The target is a DUF2750 domain-containing protein from Acinetobacter. Its binding site combines helices with a loop region and has hydrophobic, polar and charged side chains. The binder is a 120-residue nanobody.

Target sequence: MLILGKLKNNHTFWNVDYMEVTLDQVRSVFEDVRQNRMTREEASVWAFSVISASDNDSLTLIPNEKKDKVWKGIEFLGGIDLIGIPDGYLFNEEDIIIAMTELI

Starting binder: EVQLVESGGGLVQPGGSLTLSCAASGFTGSLIVMAWYRQAPGKKRELVAGVLGDGFTMYMDSVKGRFTISRDNAKNSVYLQMNSLRAEDTAVYYCAAYVFLSSGGVDLYWGQGTLVTVSS

This is the structural model for those sequences.
Amino acid sequence: MLILGKLKNNHTFWNVDYMEVTLDQVRSVFEDVRQNRMTREEASVWAFSVISASDNDSLTLIPNEKKDKVWKGIEFLGGIDLIGIPDGYLFNEEDIIIAMTELI
Amino acid sequence: EVQLVESGGGLVQPGGSLTLSCAASGFTGSLIVMAWYRQAPGKKRELVAGVLGDGFTMYMDSVKGRFTISRDNAKNSVYLQMNSLRAEDTAVYYCAAYVFLSSGGVDLYWGQGTLVTVSS
Repeated sequence: MLILGKLKNNHTFWNVDYMEVTLDQVRSVFEDVRQNRMTREEASVWAFSVISASDNDSLTLIPNEKKDKVWKGIEFLGGIDLIGIPDGYLFNEEDIIIAMTELI
Repeated sequence: EVQLVESGGGLVQPGGSLTLSCAASGFTGSLIVMAWYRQAPGKKRELVAGVLGDGFTMYMDSVKGRFTISRDNAKNSVYLQMNSLRAEDTAVYYCAAYVFLSSGGVDLYWGQGTLVTVSS
């Protein structure tokens, strides 16, 4: 993907990817998965890129008064492709709908 | 390294209640999902209920309204309150934990199981 900003300089902040993530963006990712426009694996990869930005103090969640909802949605999406034994995904389609209603 | 210790199984009459407990230790990643599975004789192991660290829960249809899963993050423990028990709930119940590893994968760990028998 895009590791573009780290061609070679030794200034550490040049390697920091700042992200702004909105509640609307999280809701869009949920809807994209539900509508088969995005795979669960793709949503999980995106969610972990957001978690990585948080670990590097490079993340802003918008709006601030709903940042807990934004974060809960990101955490759910990070695990959306987990496999339940024996029946495919751990989270079924109903679980995704409930998460959209109750978390975000 | 990761250890899951279940307790709380036993013999109970139909309509009765039990609480299962599971404590996780020895993990070095993020404990993202704790779950209960069950396996009745001659059947495949099936997911009963799960809970994320933020409290989001999921249940199989046959237990909705009767079972409640909960999690105590401070104790790395998960509980299953089972009410209105039926004979078909008889099974060995297994605690399961999904752990994100710092190396970038997810491992699934199992306890040894605790037997629940629902019988007159």

All structures and binding effects here are computed predictions, not laboratory measurements. Residues are numbered sequentially along each chain, not by an antibody scheme. Edits are always to the binder, and each design is built from and compared with the reference, the best design so far, initially the starting binder.

Problem: Is the binder predicted to be better or worse with Val33 to Ile, Tyr98 to Phe and Phe100 to Ala?

Solution: Worse. In the reference, Val33 in CDR1 and Tyr98 in CDR3 rest on target Leu90. The tyrosine also meets target Leu82 and hydrogen-bonds to the Ile83 backbone, while binder Phe100 lies against target Phe48. The design has no reliable bound structure. Losing the hydroxyl or the ring could matter, but the edits cannot be separated.

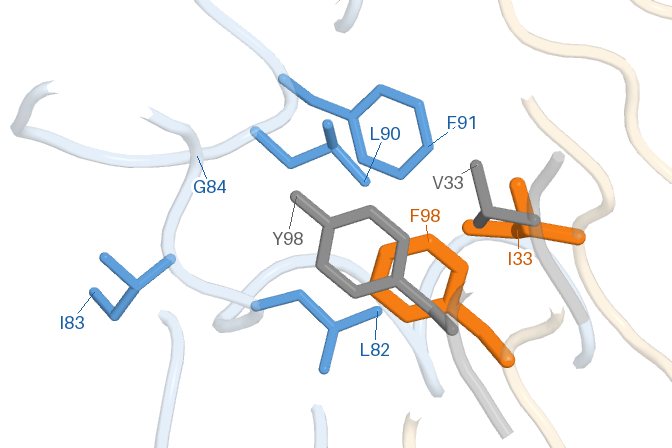
Tyr98 to Phe and Val33 to Ile, with old side chains gray, new ones orange, and target residues including Leu82, Ile83 and Leu90 blue. Each close-up shows one of several predicted models, with close polar atoms joined by dashes; the text counts only contacts that most of the models share.

Problem: Would you expect Leu52 to Pro, Asp54 to Phe and Phe56 to His to help the binder engage the target?

Solution: No, these CDR2 edits are predicted to hinder engagement. Binder Leu52 and Phe56 originally cover target Phe76 and Phe91, with Phe56 also reaching Asp95, Ile98, Ala99 and Leu103. Binder Asp54 touches target Lys72. The new contacts are uncertain, but proline may distort the loop, and histidine may be too polar for this largely hydrophobic patch.

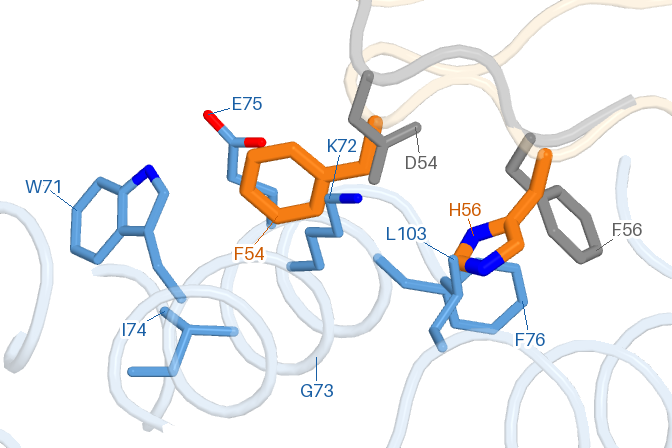
Phe56 to His and Asp54 to Phe, laid onto the reference pose near target Lys72, Glu75, Phe76 and Leu103.

Problem: What happens to predicted binding if we go with Leu108 to Ile?

Solution: It is roughly unchanged, so the reference stays. In CDR3, leucine only grazes target Ile85, and isoleucine only grazes target Ile83. Such a marginal contact seems to accept either shape.

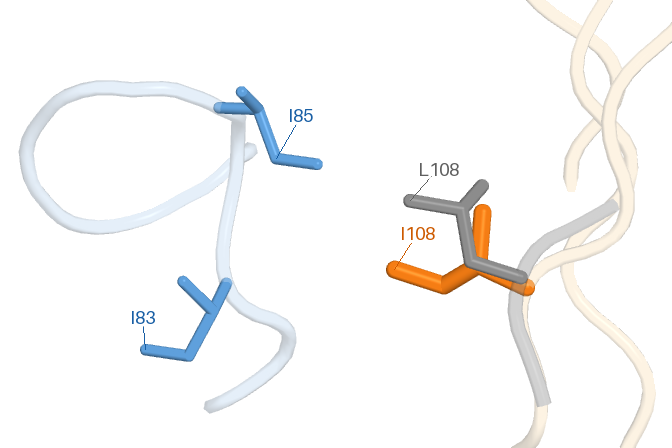
Leu108 to Ile beside target Ile83 and Ile85.

Problem: What does Val106 to Ala do to modelled affinity?

Solution: It lowers it. This CDR3 valine sits against target Leu82, and the alanine design cannot be placed reliably on the target. The two deleted methyl groups probably supply useful hydrophobic packing.

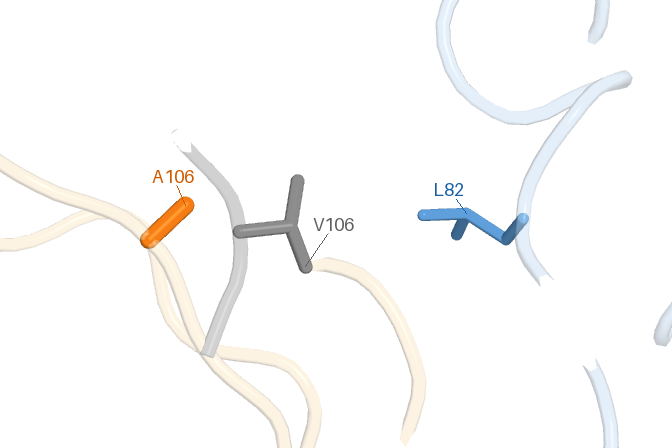
Val106 to Ala, overlaid on the reference pose beside target Leu82.

Problem: Do Leu52 to Ile, Phe56 to Ser and Val106 to Thr raise predicted binding?

Solution: They don't; they lower it. Serine removes the binder ring that spans the target patch from Phe76 to Leu103, threonine adds a hydroxyl where valine meets target Leu82, and isoleucine reshapes the side chain facing target Phe76 and Phe91. Lost hydrophobic contact is a plausible cause, though the bound arrangement is uncertain and no edit is isolated.

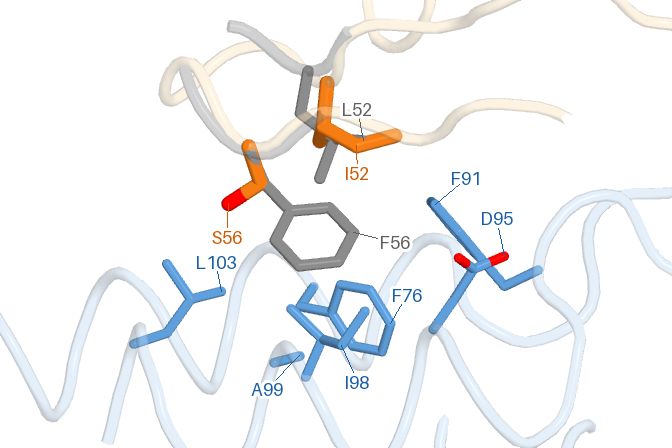
Phe56 to Ser and Leu52 to Ile, laid onto the reference pose near target Phe76, Phe91, Ile98 and Leu103.

Problem: Could you assess whether Phe100 to Arg makes a better or a worse binder?

Solution: A far better binder is predicted, and it becomes the reference. Like phenylalanine, the CDR3 arginine lies against target Phe48, but it adds a hydrogen bond to the target's Gly78 backbone. Binder Tyr37 also gains one to the backbone of target Ile85. Arginine seems to suit this spot because its long stem can pack while its tip donates hydrogen bonds.

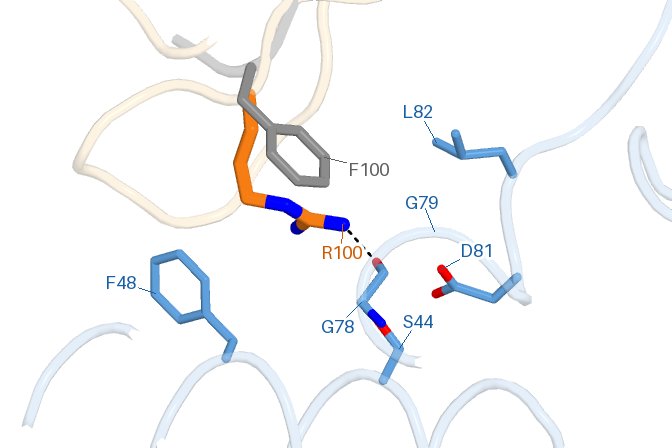
Phe100 to Arg among target Phe48, Gly78, Asp81 and Leu82.

Problem: Would you expect Ser30 to Arg, Ile32 to Val and Gly53 to Gln to help engagement?

Solution: Yes, the predicted gain is large, and all three enter the reference. In CDR1, Ser30 has no lasting contact, whereas Arg30 reaches target Ile51 and forms salt bridges with Asp55 and Glu75. Binder Ile32 rests on target Leu82, but Val32 only brushes it and Gly79. In CDR2, Gln53 skims target Glu75, where glycine has no steady partner. Arginine's reach is the likeliest explanation, although this design does not isolate it.

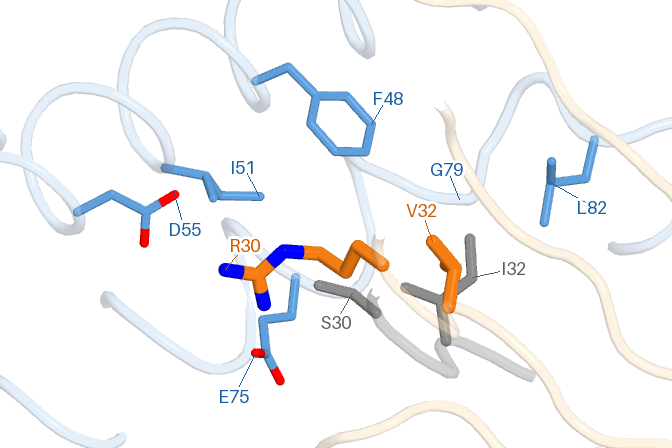
Ile32 to Val and Ser30 to Arg with target Ile51, Asp55, Glu75 and Leu82.

Problem: What happens to computed binding with Met58 to Lys?

Solution: It improves, and the edit joins the reference. The CDR2 methionine contacts target Phe91. Lysine keeps that contact, hydrogen-bonds to the target's Leu90 backbone and settles against Asp95 in a salt bridge. The gain plausibly comes from adding a complementary charge without giving up packing.

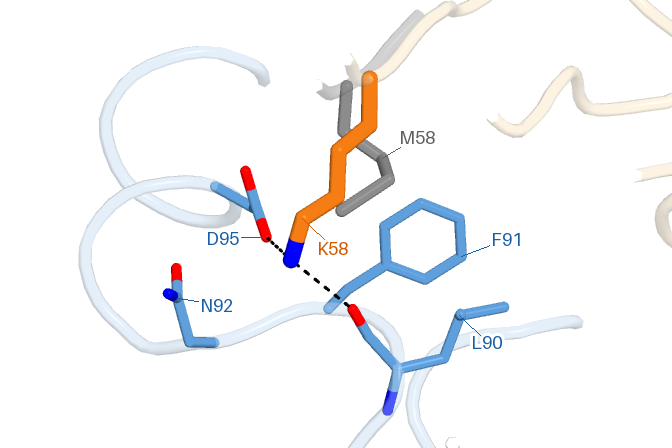
Met58 to Lys near target Leu90, Phe91 and Asp95.

Problem: What do Arg30 to Lys, Leu52 to Phe and Phe56 to Leu do to predicted affinity?

Solution: They lower it sharply. Lys30 keeps target Ile51 and Asp55 but loses arginine's contact with Phe48. Phe52 adds target Glu75 and Gly79 to its neighbours, while Leu56 retains target Phe76 and Leu103 but loses Phe91, Ile98 and Ala99. Binder Val33 also parts from target Leu90 and Phe91, and binder Asp54 from target Lys72. Swapping the large and small CDR2 side chains may unsettle the whole fit.

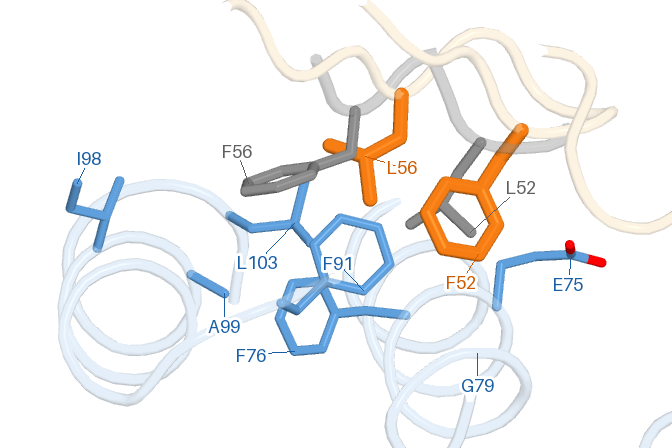
Phe56 to Leu and Leu52 to Phe with target Phe76, Phe91, Ile98, Ala99 and Leu103.

Problem: Does Tyr98 to Met raise modelled binding?

Solution: It doesn't; it lowers it greatly. Methionine still touches target Leu82 and Leu90, but tyrosine's hydrogen bond to the target's Ile83 backbone disappears. Hydrophobic contact alone appears insufficient, with the hydrogen bond, the rigid ring or both making the difference.

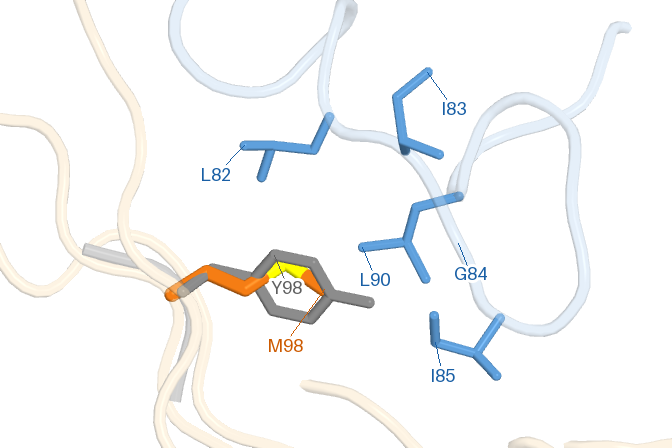
Tyr98 to Met beside target Leu82, Ile83 and Leu90.

Problem: Could you judge whether Gln53 to Ser gives a better or a worse binder?

Solution: Neither; predicted binding stays comparable, and the reference keeps glutamine. Serine turns a glancing contact with target Glu75 into a hydrogen bond. Binder Phe56 gains contact with target Asp95, and binder Asp54 is no longer close to the like-charged Glu75. These changes look favorable, so the contacts do not explain the flat result.

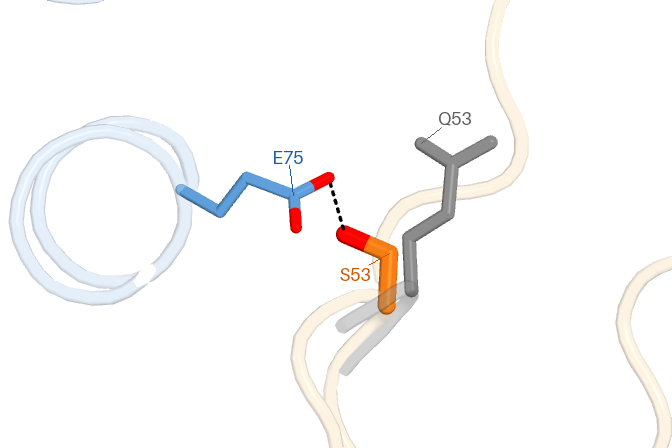
Gln53 to Ser beside target Glu75.

Problem: Would you expect Arg30 to Trp to help the binder engage?

Solution: No, modelled engagement seems unaffected, and arginine stays. Tryptophan likewise lies against target Phe48 and Ile51, and replaces the Asp55 salt bridge with a hydrogen bond. Binder Val32 also settles onto target Leu82. Positive charge therefore seems dispensable if the side chain can still reach this helix and donate a hydrogen bond.

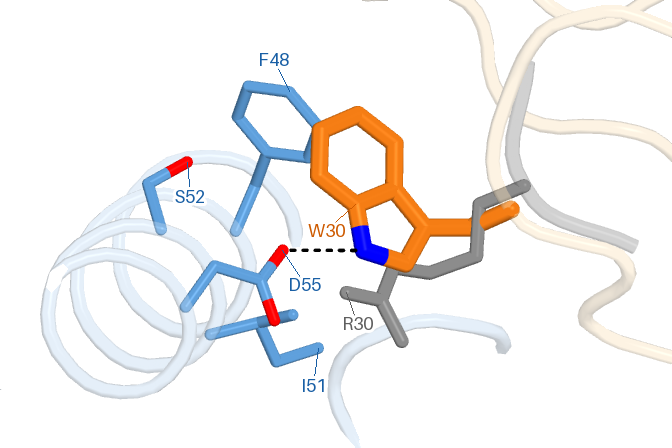
Arg30 to Trp with target Phe48, Ile51 and Asp55.

Problem: What happens to predicted binding if we go with Leu52 to Ile alone?

Solution: Nothing really, so leucine remains. Both isomers cover target Phe76 and Phe91, and isoleucine also touches Glu75. Binder Gln53 and Phe56 gain packing with target Glu75 and Asp95 respectively, while binder Asp54 loses target Lys72. This tolerance suggests that Phe56 to Ser or Val106 to Thr causes the earlier loss, though that design comes from a different reference.

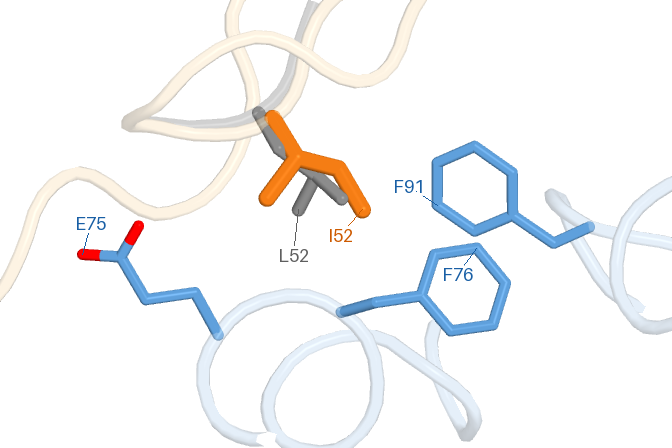
Leu52 to Ile near target Glu75, Phe76 and Phe91.

Problem: What do Arg30 to Ser, Gln53 to Asn and Ser103 to Thr do to computed affinity?

Solution: They lower it. Ser30 loses target Ile51 and the Asp55 salt bridge, and scarcely reaches Phe48. Asn53 skims target Glu75 just as glutamine does, and binder position 103 in CDR3 has no lasting contact either way. Shortening residue 30 is thus the probable cause.

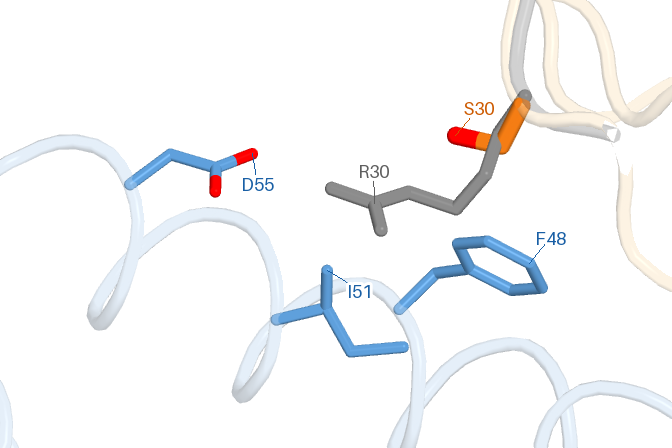
Arg30 to Ser with target Phe48, Ile51 and Asp55.

Problem: Does Arg30 to Lys alone raise predicted binding?

Solution: It doesn't; the prediction is flat and the reference is unchanged. Lysine gives up packing against target Phe48 and Ile51 but keeps the Asp55 salt bridge. A polar link to Asp55 is what arginine, tryptophan and lysine share, and may be what matters. This also points to the CDR2 swap as the source of the sharp loss in the earlier Lys30 design.

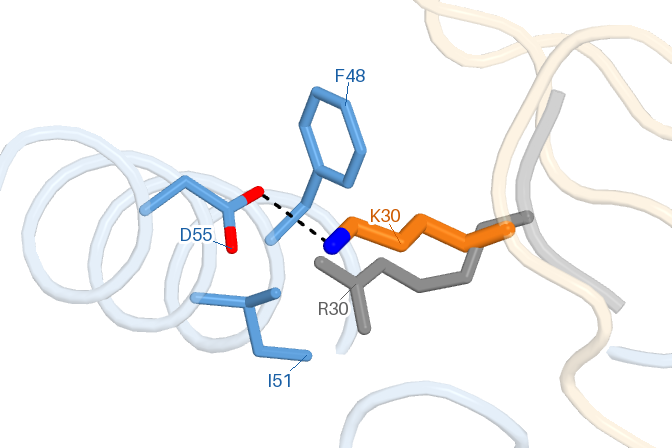
Arg30 to Lys with target Phe48, Ile51 and Asp55.

Problem: Is the binder better or worse with Val33 to Asp, Leu101 to Gly and Gly105 to Thr?

Solution: It is predicted to be far worse. Binder Val33 nestles among target Leu82, Leu90 and Phe91, whereas aspartate keeps only Leu82. In CDR3, neither original residue has a steady contact; Gly101 brushes target Phe48 and Thr105 gains nothing. Placing a charge in a hydrophobic cluster is the likely cost, although altered loop flexibility may contribute.

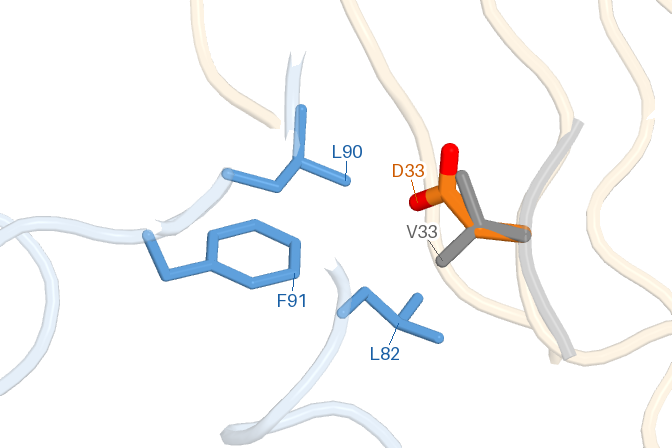
Val33 to Asp among target Leu82, Leu90 and Phe91.

The best design overall carries Ser30 to Arg, Ile32 to Val, Gly53 to Gln, Met58 to Lys and Phe100 to Arg. It is predicted to bind far better than the start, with a confidently modelled interface.

Final binder: EVQLVESGGGLVQPGGSLTLSCAASGFTGRLVVMAWYRQAPGKKRELVAGVLQDGFTKYMDSVKGRFTISRDNAKNSVYLQMNSLRAEDTAVYYCAAYVRLSSGGVDLYWGQGTLVTVSS

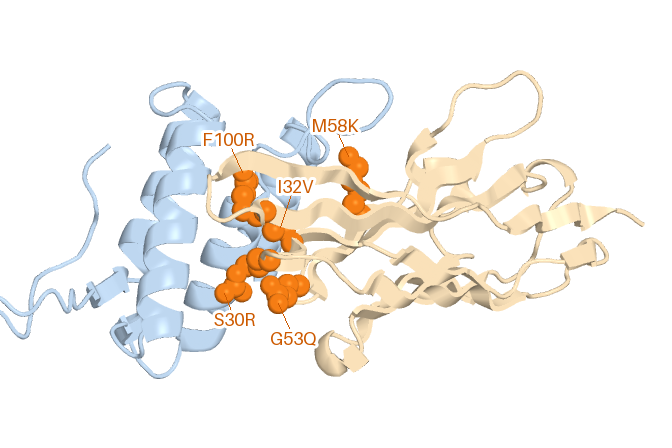
The whole final complex, with the target pale blue, the binder pale orange and side chains that differ from the start as orange spheres.

The predictions favor a hydrophobic center. Binder Val33 and Val106 cover target Leu82, with Val33 also meeting Leu90 and Phe91. Leucine or isoleucine at binder position 52 and phenylalanine at 56 suit the patch around target Phe76 and Phe91. Binder Tyr98 supplies both a ring and a hydrogen bond to the target backbone. The framework, untested by edits, adds Tyr37 and Trp110 against target Ile85 and Leu47 against target Leu90.

Around that center, the predictions favor long side chains with hydrogen-bonding tips. In the final design, binder Arg100 meets target Phe48 and Gly78 and forms a salt bridge with Asp81, while binder Lys58 pairs with target Asp95. Arginine, lysine or tryptophan at binder position 30 reaches target Asp55. Binder positions 53 and 108 tolerate the single edits tried. The predictions argue against trimming Val106 to alanine or replacing Tyr98 with methionine and, less certainly because the edits come in groups, against a charge at 33, a short side chain at 30, proline or phenylalanine at 52, and a smaller or more polar residue at 56.